The target is the probable chemoreceptor glutamine deamidase CheD, a bacterial protein, and the binder is a helical minibinder of 63 residues.

Target sequence: MKRELGVRQKYLLEPGFMCCLKRPGTLHAVVGSCVVVCLWDMRLRYGGMNHFLFPATRDPAQATPRYGNVATLGLIRMMEEAGCRRQDLVAQILGGASPRNRPENTLGQRNVSAAREILQRKGIHIGSEDVGGFMGRKIAFDTATGHVMVLKVFQIRETDWIEEDNHRDSTRRA

Starting binder sequence: MALSMSQILSEMAPEISELMKRSGSSSSESIREAMFGKMAEFGVTEEEIDEWYRSVLEEDEEE

The site has a strand face, including target Tyr11, Phe17, Met18 and Cys19, beside a loop and a helical face carrying Val70, Leu73, Arg77, Met78, Arg121 and Lys122. The binder starts with its first helix mainly along the strands and its third across the loop and helices. All structures and binding outcomes here are computed, not measured.

The first candidate combines p.Gly37Val and p.Trp52Asp, and is predicted to bind far less strongly than the starting design. Binder Trp52 lies against target Met18, Gly74, Arg77 and Met78, while Gly37, in the second helix, has no steady contact. The variant cannot be placed reliably. A charge beside methionines may be costly, but valine could also disturb the binder's fold.

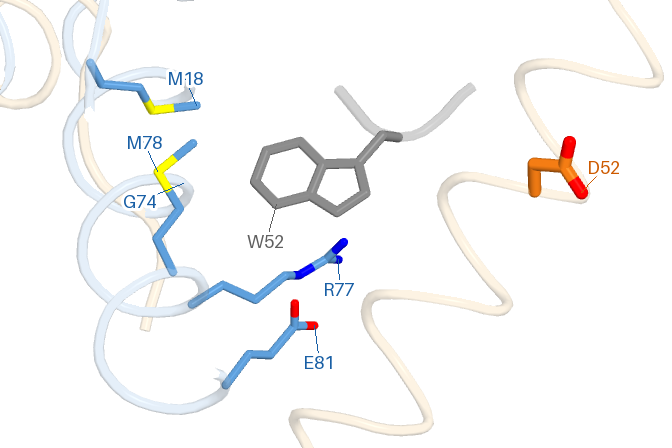
The p.Trp52Asp variant laid onto the earlier pose near target Met18, Arg77 and Met78, with the old side chain gray, the new one orange and target residues blue. Only one of the repeated predictions is pictured each time, with dashes for its possible hydrogen bonds; the text counts only contacts that most of the models share.

With p.Leu9Tyr and p.Leu57Phe, the model looks like a much worse binder. Binder Leu9 rests on target Met78, and Leu57 on target Ala63, Asn69 and Val70. No dependable arrangement emerges with the aromatic rings, which may be too bulky at either position.

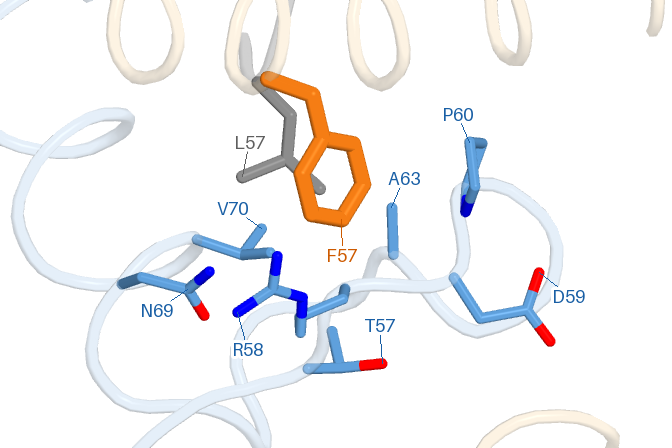
The p.Leu57Phe substitution near target Ala63, Asn69 and Val70.

For predicted binding, p.Phe42His with p.Trp52His is beneficial, and both are carried forward. Binder position 42 has no steady contact before or after. His52 keeps only target Arg77 from the tryptophan's partners, so a large ring seems unnecessary here. Elsewhere, binder Ser4 gains a hydrogen bond to target Glu81, and binder Ser17 and Ile31 reach target Tyr11 and Glu14, respectively, while binder Leu9 loosens. This resettling may explain the gain, which belongs to the pair.

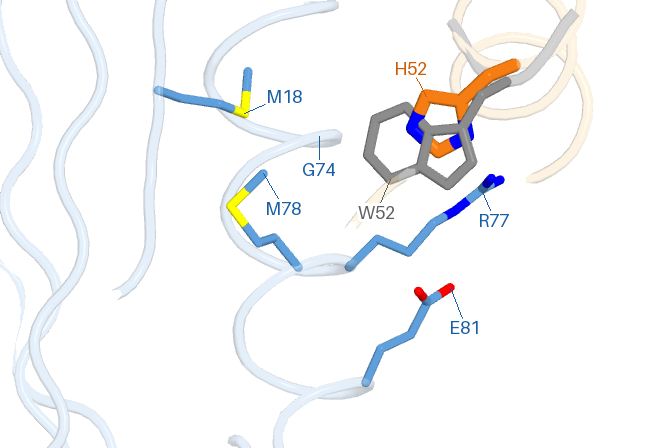
The p.Trp52His substitution beside target Met18, Arg77 and Met78.

Versus the best design so far, a candidate with p.Leu9Arg and p.Ile16Asn is predicted to bind far worse. In the first helix, Leu9 now only grazes target Met18 and Met78, while Ile16 lies against target Phe17. The variant finds no reliable placement, plausibly because polar groups give up water without finding partners on these greasy surfaces.

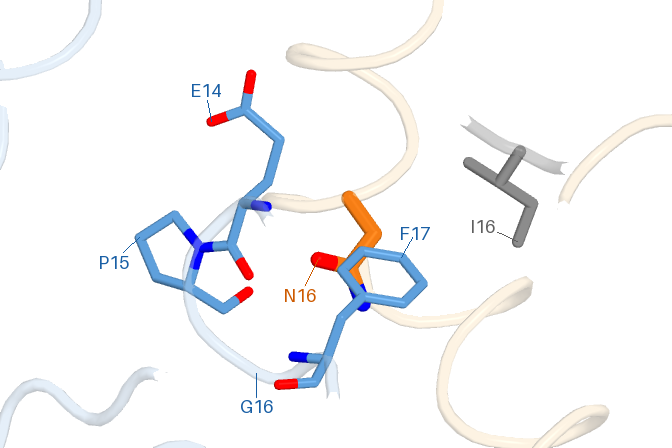
The p.Ile16Asn variant laid onto the earlier pose near target Glu14 and Phe17.

With p.Leu9Phe and p.Glu63Arg, affinity will probably fall sharply. Binder Phe9 touches the target methionines as lightly as leucine does. At the binder's tail, Glu63 forms a salt bridge, a pairing of opposite charges, with target Lys122, and arginine loses it. Binder Ser28 gains a hydrogen bond to target Arg66, but contacts with target Tyr11 fade. Charge reversal may explain part of the loss.

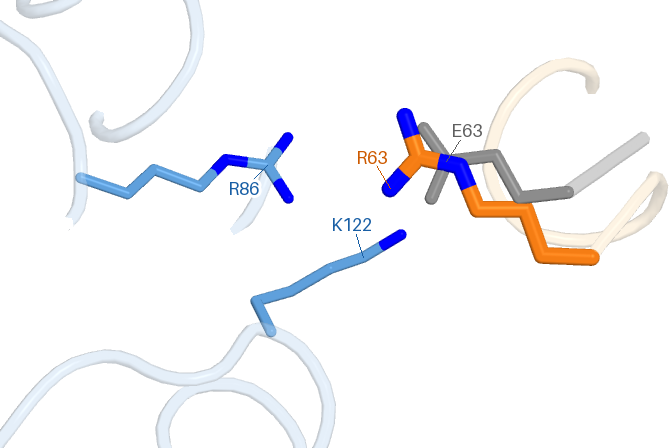
The p.Glu63Arg substitution near target Arg86 and Lys122.

Together, p.Lys21Arg and p.Asp60Lys are expected to weaken binding greatly. Binder position 21 merely trades a faint touch on target Lys10 for one on Leu12. Binder Asp60, however, rests on target Leu73 and pairs with Arg121 and Lys122, and lysine keeps none of this. A positive charge facing a positive patch is the likelier cause.

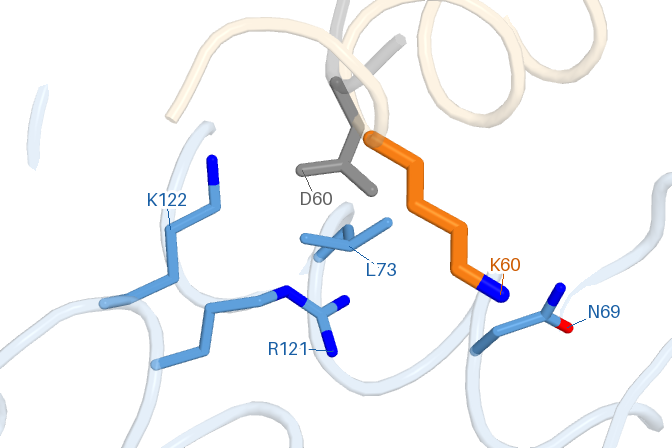
The p.Asp60Lys substitution near target Leu73, Arg121 and Lys122.

The variant with p.Leu9Trp and p.Glu63Asp is predicted to bind far less strongly than the best design so far. Binder Trp9 reaches target Phe17, Met18, Pro65 and Met78 and hydrogen-bonds to the Met18 backbone, while binder Asp63 switches its salt bridge from target Lys122 to Arg121. But the binder shifts, and its Ala13, Pro14 and Ser17 lose contacts on the strands. The large ring may win its own contacts at the expense of the helix around it.

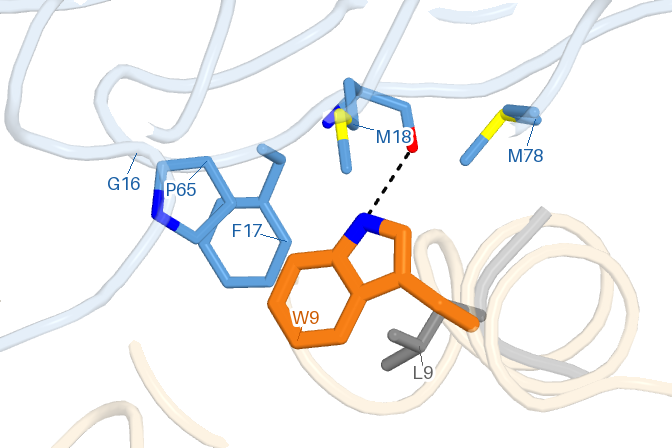
The p.Leu9Trp substitution among target Phe17, Met18, Pro65 and Met78.

The candidate with p.Ser28Glu and p.Glu63Asp looks, as modelled, like neither a better nor a worse binder, and is not kept. Binder Glu28 brushes target Arg66, where serine has no steady contact, and the shorter Asp63 loses the bridge to target Lys122. That bridge seems dispensable, which points toward Trp9 as the main problem in the previous candidate.

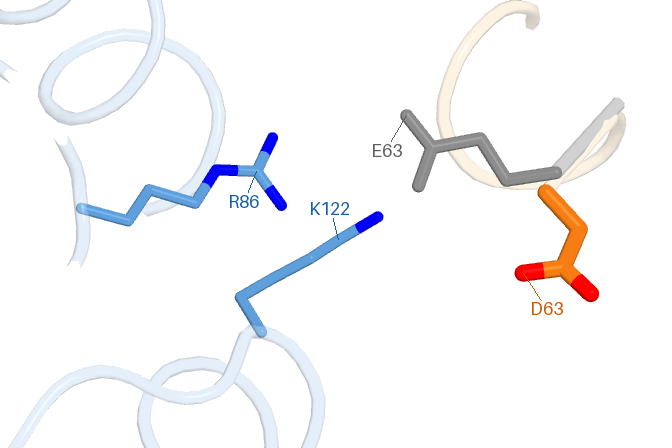
The p.Glu63Asp substitution near target Arg86 and Lys122.

For computed binding, p.Pro14Leu with p.Ser55Arg is beneficial, and this becomes the best design so far. Binder Leu14 keeps proline's contacts with target Tyr11 and Cys19 and adds Leu21. Leucine also supplies the backbone hydrogen-bond donor that proline lacks, which generally suits a helix. Binder Arg55 gives up serine's hydrogen bonds to target Arg77 and only skims it; binder His52 loses Arg77 too, while binder Tyr53 gains target Met18. Fuller hydrophobic packing is a plausible explanation, although neither substitution is tested alone.

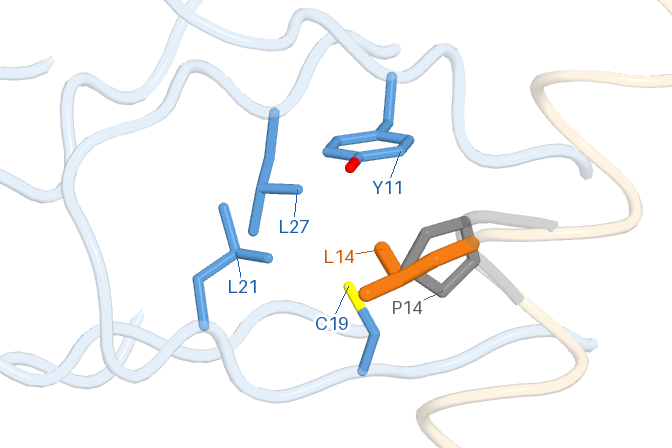
The p.Pro14Leu substitution beside target Tyr11, Cys19 and Leu21.

Versus this new best design, a candidate with p.Tyr53Asp and p.Arg54Glu is predicted to bind far worse. In the third helix, Tyr53 nestles among target Met18, Ala63, Pro65 and Val70, and Arg54 leans on target Pro60. The complex becomes too uncertain to read. A short, charged aspartate seems ill suited to replace a ring in such nonpolar surroundings.

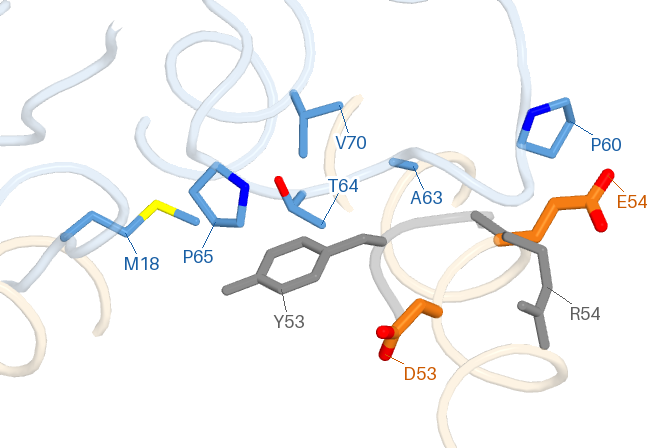
The p.Tyr53Asp and p.Arg54Glu variant laid onto the earlier pose near target Met18, Pro60, Pro65 and Val70.

With p.Leu14Trp and p.Ile16Met, affinity will probably drop steeply. Binder Met16 still meets target Phe17. Binder Trp14 keeps target Tyr11 and Leu21 but loses Cys19, as does binder Ser10. Tryptophan may be too large to let the helix lie close to this strand, though the methionine could contribute.

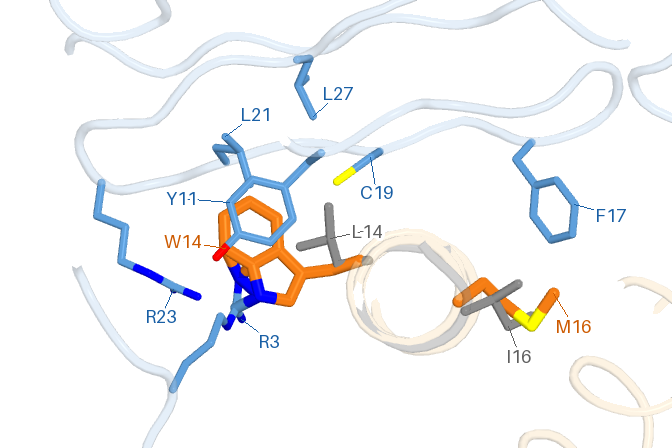
The p.Leu14Trp and p.Ile16Met substitutions near target Tyr11, Phe17, Cys19 and Leu21.

The pair p.Met20Leu and p.Glu62Asp is expected to leave binding about as is, and is set aside. Neither original binder residue has a steady contact, and Leu20 adds only a glancing one with target Glu14. Both changes preserve their chemistry at the margins of the interface.

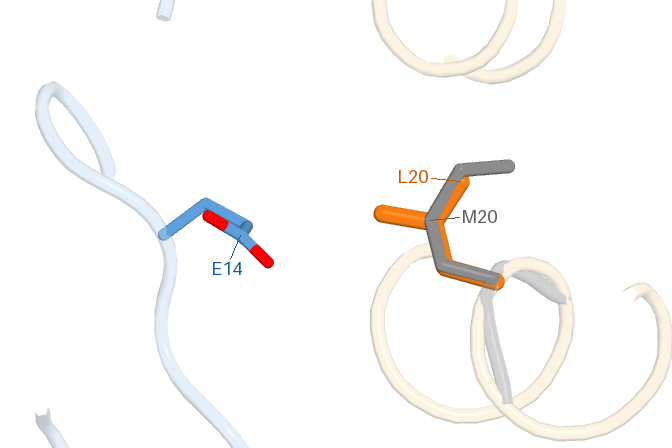
The p.Met20Leu substitution near target Glu14.

The variant with p.Lys21His and p.Tyr53Phe is predicted to bind about as strongly as the best design so far, which stays in place. Binder His21 drops lysine's hydrogen bond to the backbone of target Lys10. Binder Phe53 retains target Met18, Ala63, Pro65 and Val70, suggesting that the ring matters more than tyrosine's hydroxyl.

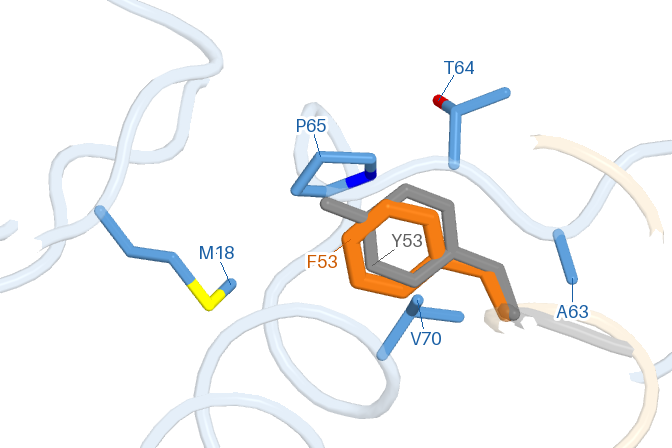
The p.Tyr53Phe substitution among target Met18, Ala63, Pro65 and Val70.

With p.Ala13Arg and p.Tyr53Arg, the model looks like a much worse binder. Binder Ala13 sits against target Phe17, where a long side chain may not fit, and position 53 trades its ring for a charge beside target Met18 and Val70. Either could explain why no trustworthy complex appears.

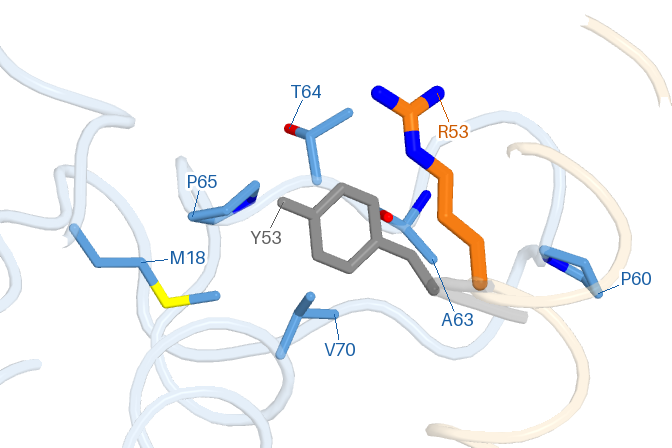
The p.Tyr53Arg substitution near target Met18, Pro65 and Val70.

For predicted binding, p.Glu18Ser with p.Leu57Ile is roughly neutral, and neither is retained. Binder Ser18 touches target Tyr11 more lightly than glutamate does, while binder Ile57 preserves leucine's contacts with target Ala63 and Val70. This spot appears to accept differently branched hydrophobic side chains of the same size.

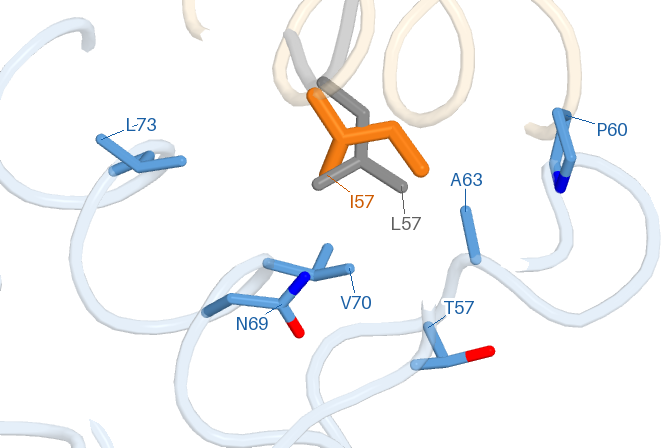
The p.Leu57Ile substitution beside target Ala63 and Val70.

Versus the best design so far, a candidate with p.Phe36Leu and p.Glu59Asp is predicted to bind about equally well, so nothing is carried forward. Binder position 36 makes no steady contact in either form. Binder Asp59 maintains glutamate's salt bridge with target Arg77, which can apparently reach an acid of either length.

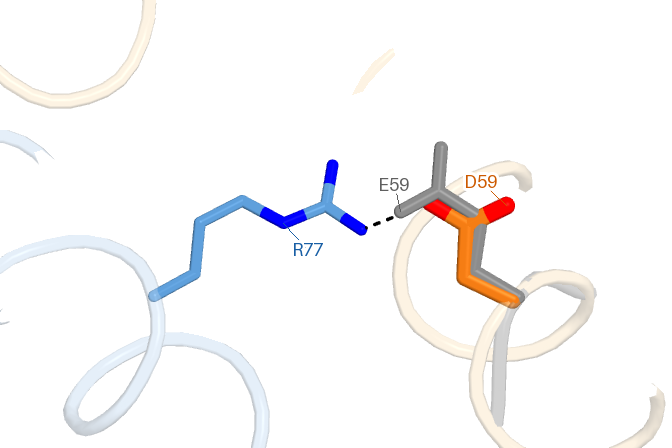
The p.Glu59Asp substitution beside target Arg77.

With p.Ser10Glu and p.Glu63Arg, affinity will probably decrease. Binder Glu10 still lies against target Cys19 and Met78 and touches Cys20, but loses serine's hydrogen bond to the Cys20 backbone. Binder Arg63 again forfeits the bridge to target Lys122. Since Asp63 can lose that bridge at little apparent cost, the missing hydrogen bond or the added positive charge is the better explanation.

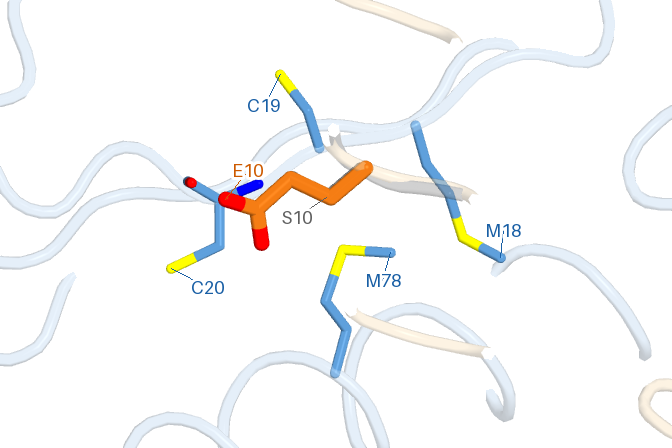
The p.Ser10Glu substitution near target Cys19, Cys20 and Met78.

Together, p.Tyr53Glu and p.Arg55Trp are expected to weaken binding greatly. Binder Arg55 has only a light contact with target Arg77 to lose, whereas Tyr53 fills the hollow by target Met18, Pro65 and Val70. The model cannot settle on a placement, as with the other charged replacements at 53, though the tryptophan's share is unknown.

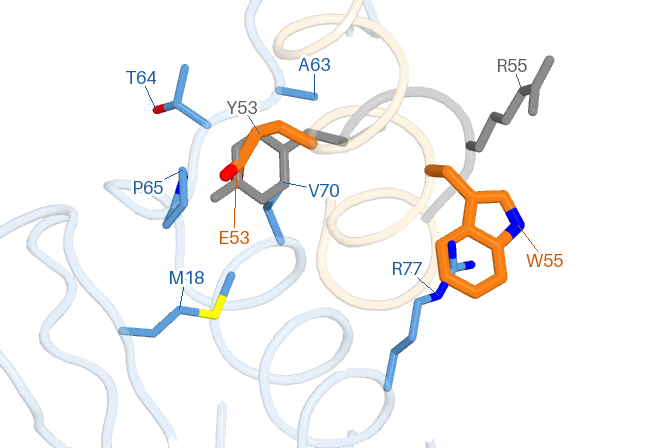
The p.Tyr53Glu and p.Arg55Trp variant laid onto the earlier pose near target Met18, Pro65, Val70 and Arg77.

The variant with p.Ile31Thr and p.Leu57Arg is predicted to bind far less strongly than the best design so far. Binder Ile31 reaches from the second helix to target Glu14 and Phe17, and binder Leu57 covers target Ala63 and Val70. Both substitutions make hydrophobic contact points more polar, which may be why no convincing arrangement results.

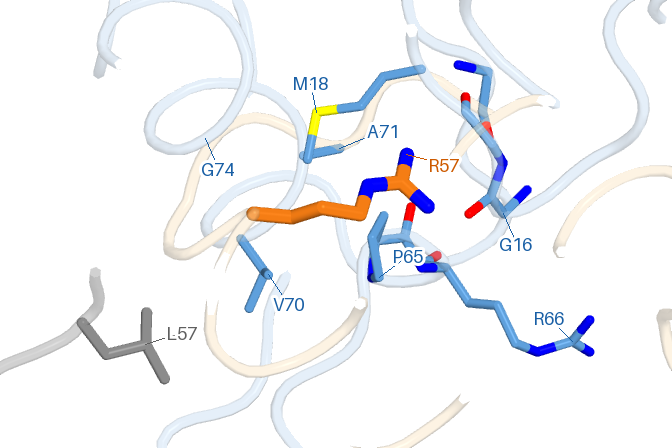
The p.Leu57Arg variant laid onto the earlier pose near target Met18, Pro65, Arg66 and Val70.

The best design overall carries p.Pro14Leu, p.Phe42His, p.Trp52His and p.Ser55Arg. It is predicted to bind far better than the start, and its modelled interface is confident.

Final binder sequence: MALSMSQILSEMALEISELMKRSGSSSSESIREAMFGKMAEHGVTEEEIDEHYRRVLEEDEEE

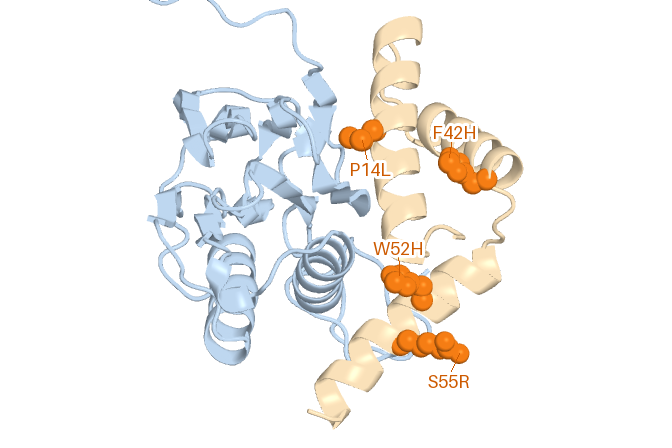
The whole final complex, with the target pale blue, the binder pale orange and the side chains that differ from the start as orange spheres.

Every candidate changes two residues, so lessons about single positions remain inferences. On the strand face, the predictions favor leucine at binder position 14, against target Tyr11, Cys19 and Leu21, and a small alanine at 13 with isoleucines at 16 and 31 around target Phe17. They favor keeping binder Ser10 for its hydrogen bond to the backbone of target Cys20, while binder Ser4 and Ser6 bond to target Glu81.

Along the binder's third helix, the predictions favor tyrosine or phenylalanine at 53 and leucine or isoleucine at 57, covering the nonpolar surface around target Ala63 and Val70. Acids suit the positive edge: glutamate or aspartate at binder position 59 for target Arg77, and aspartate at 60 for target Arg121 and Lys122. The predictions disfavor charges at binder positions 53 and 57, positive side chains at 60 and 63, aromatic rings or arginine in place of Leu9, and excess bulk at 13, 14 or 57.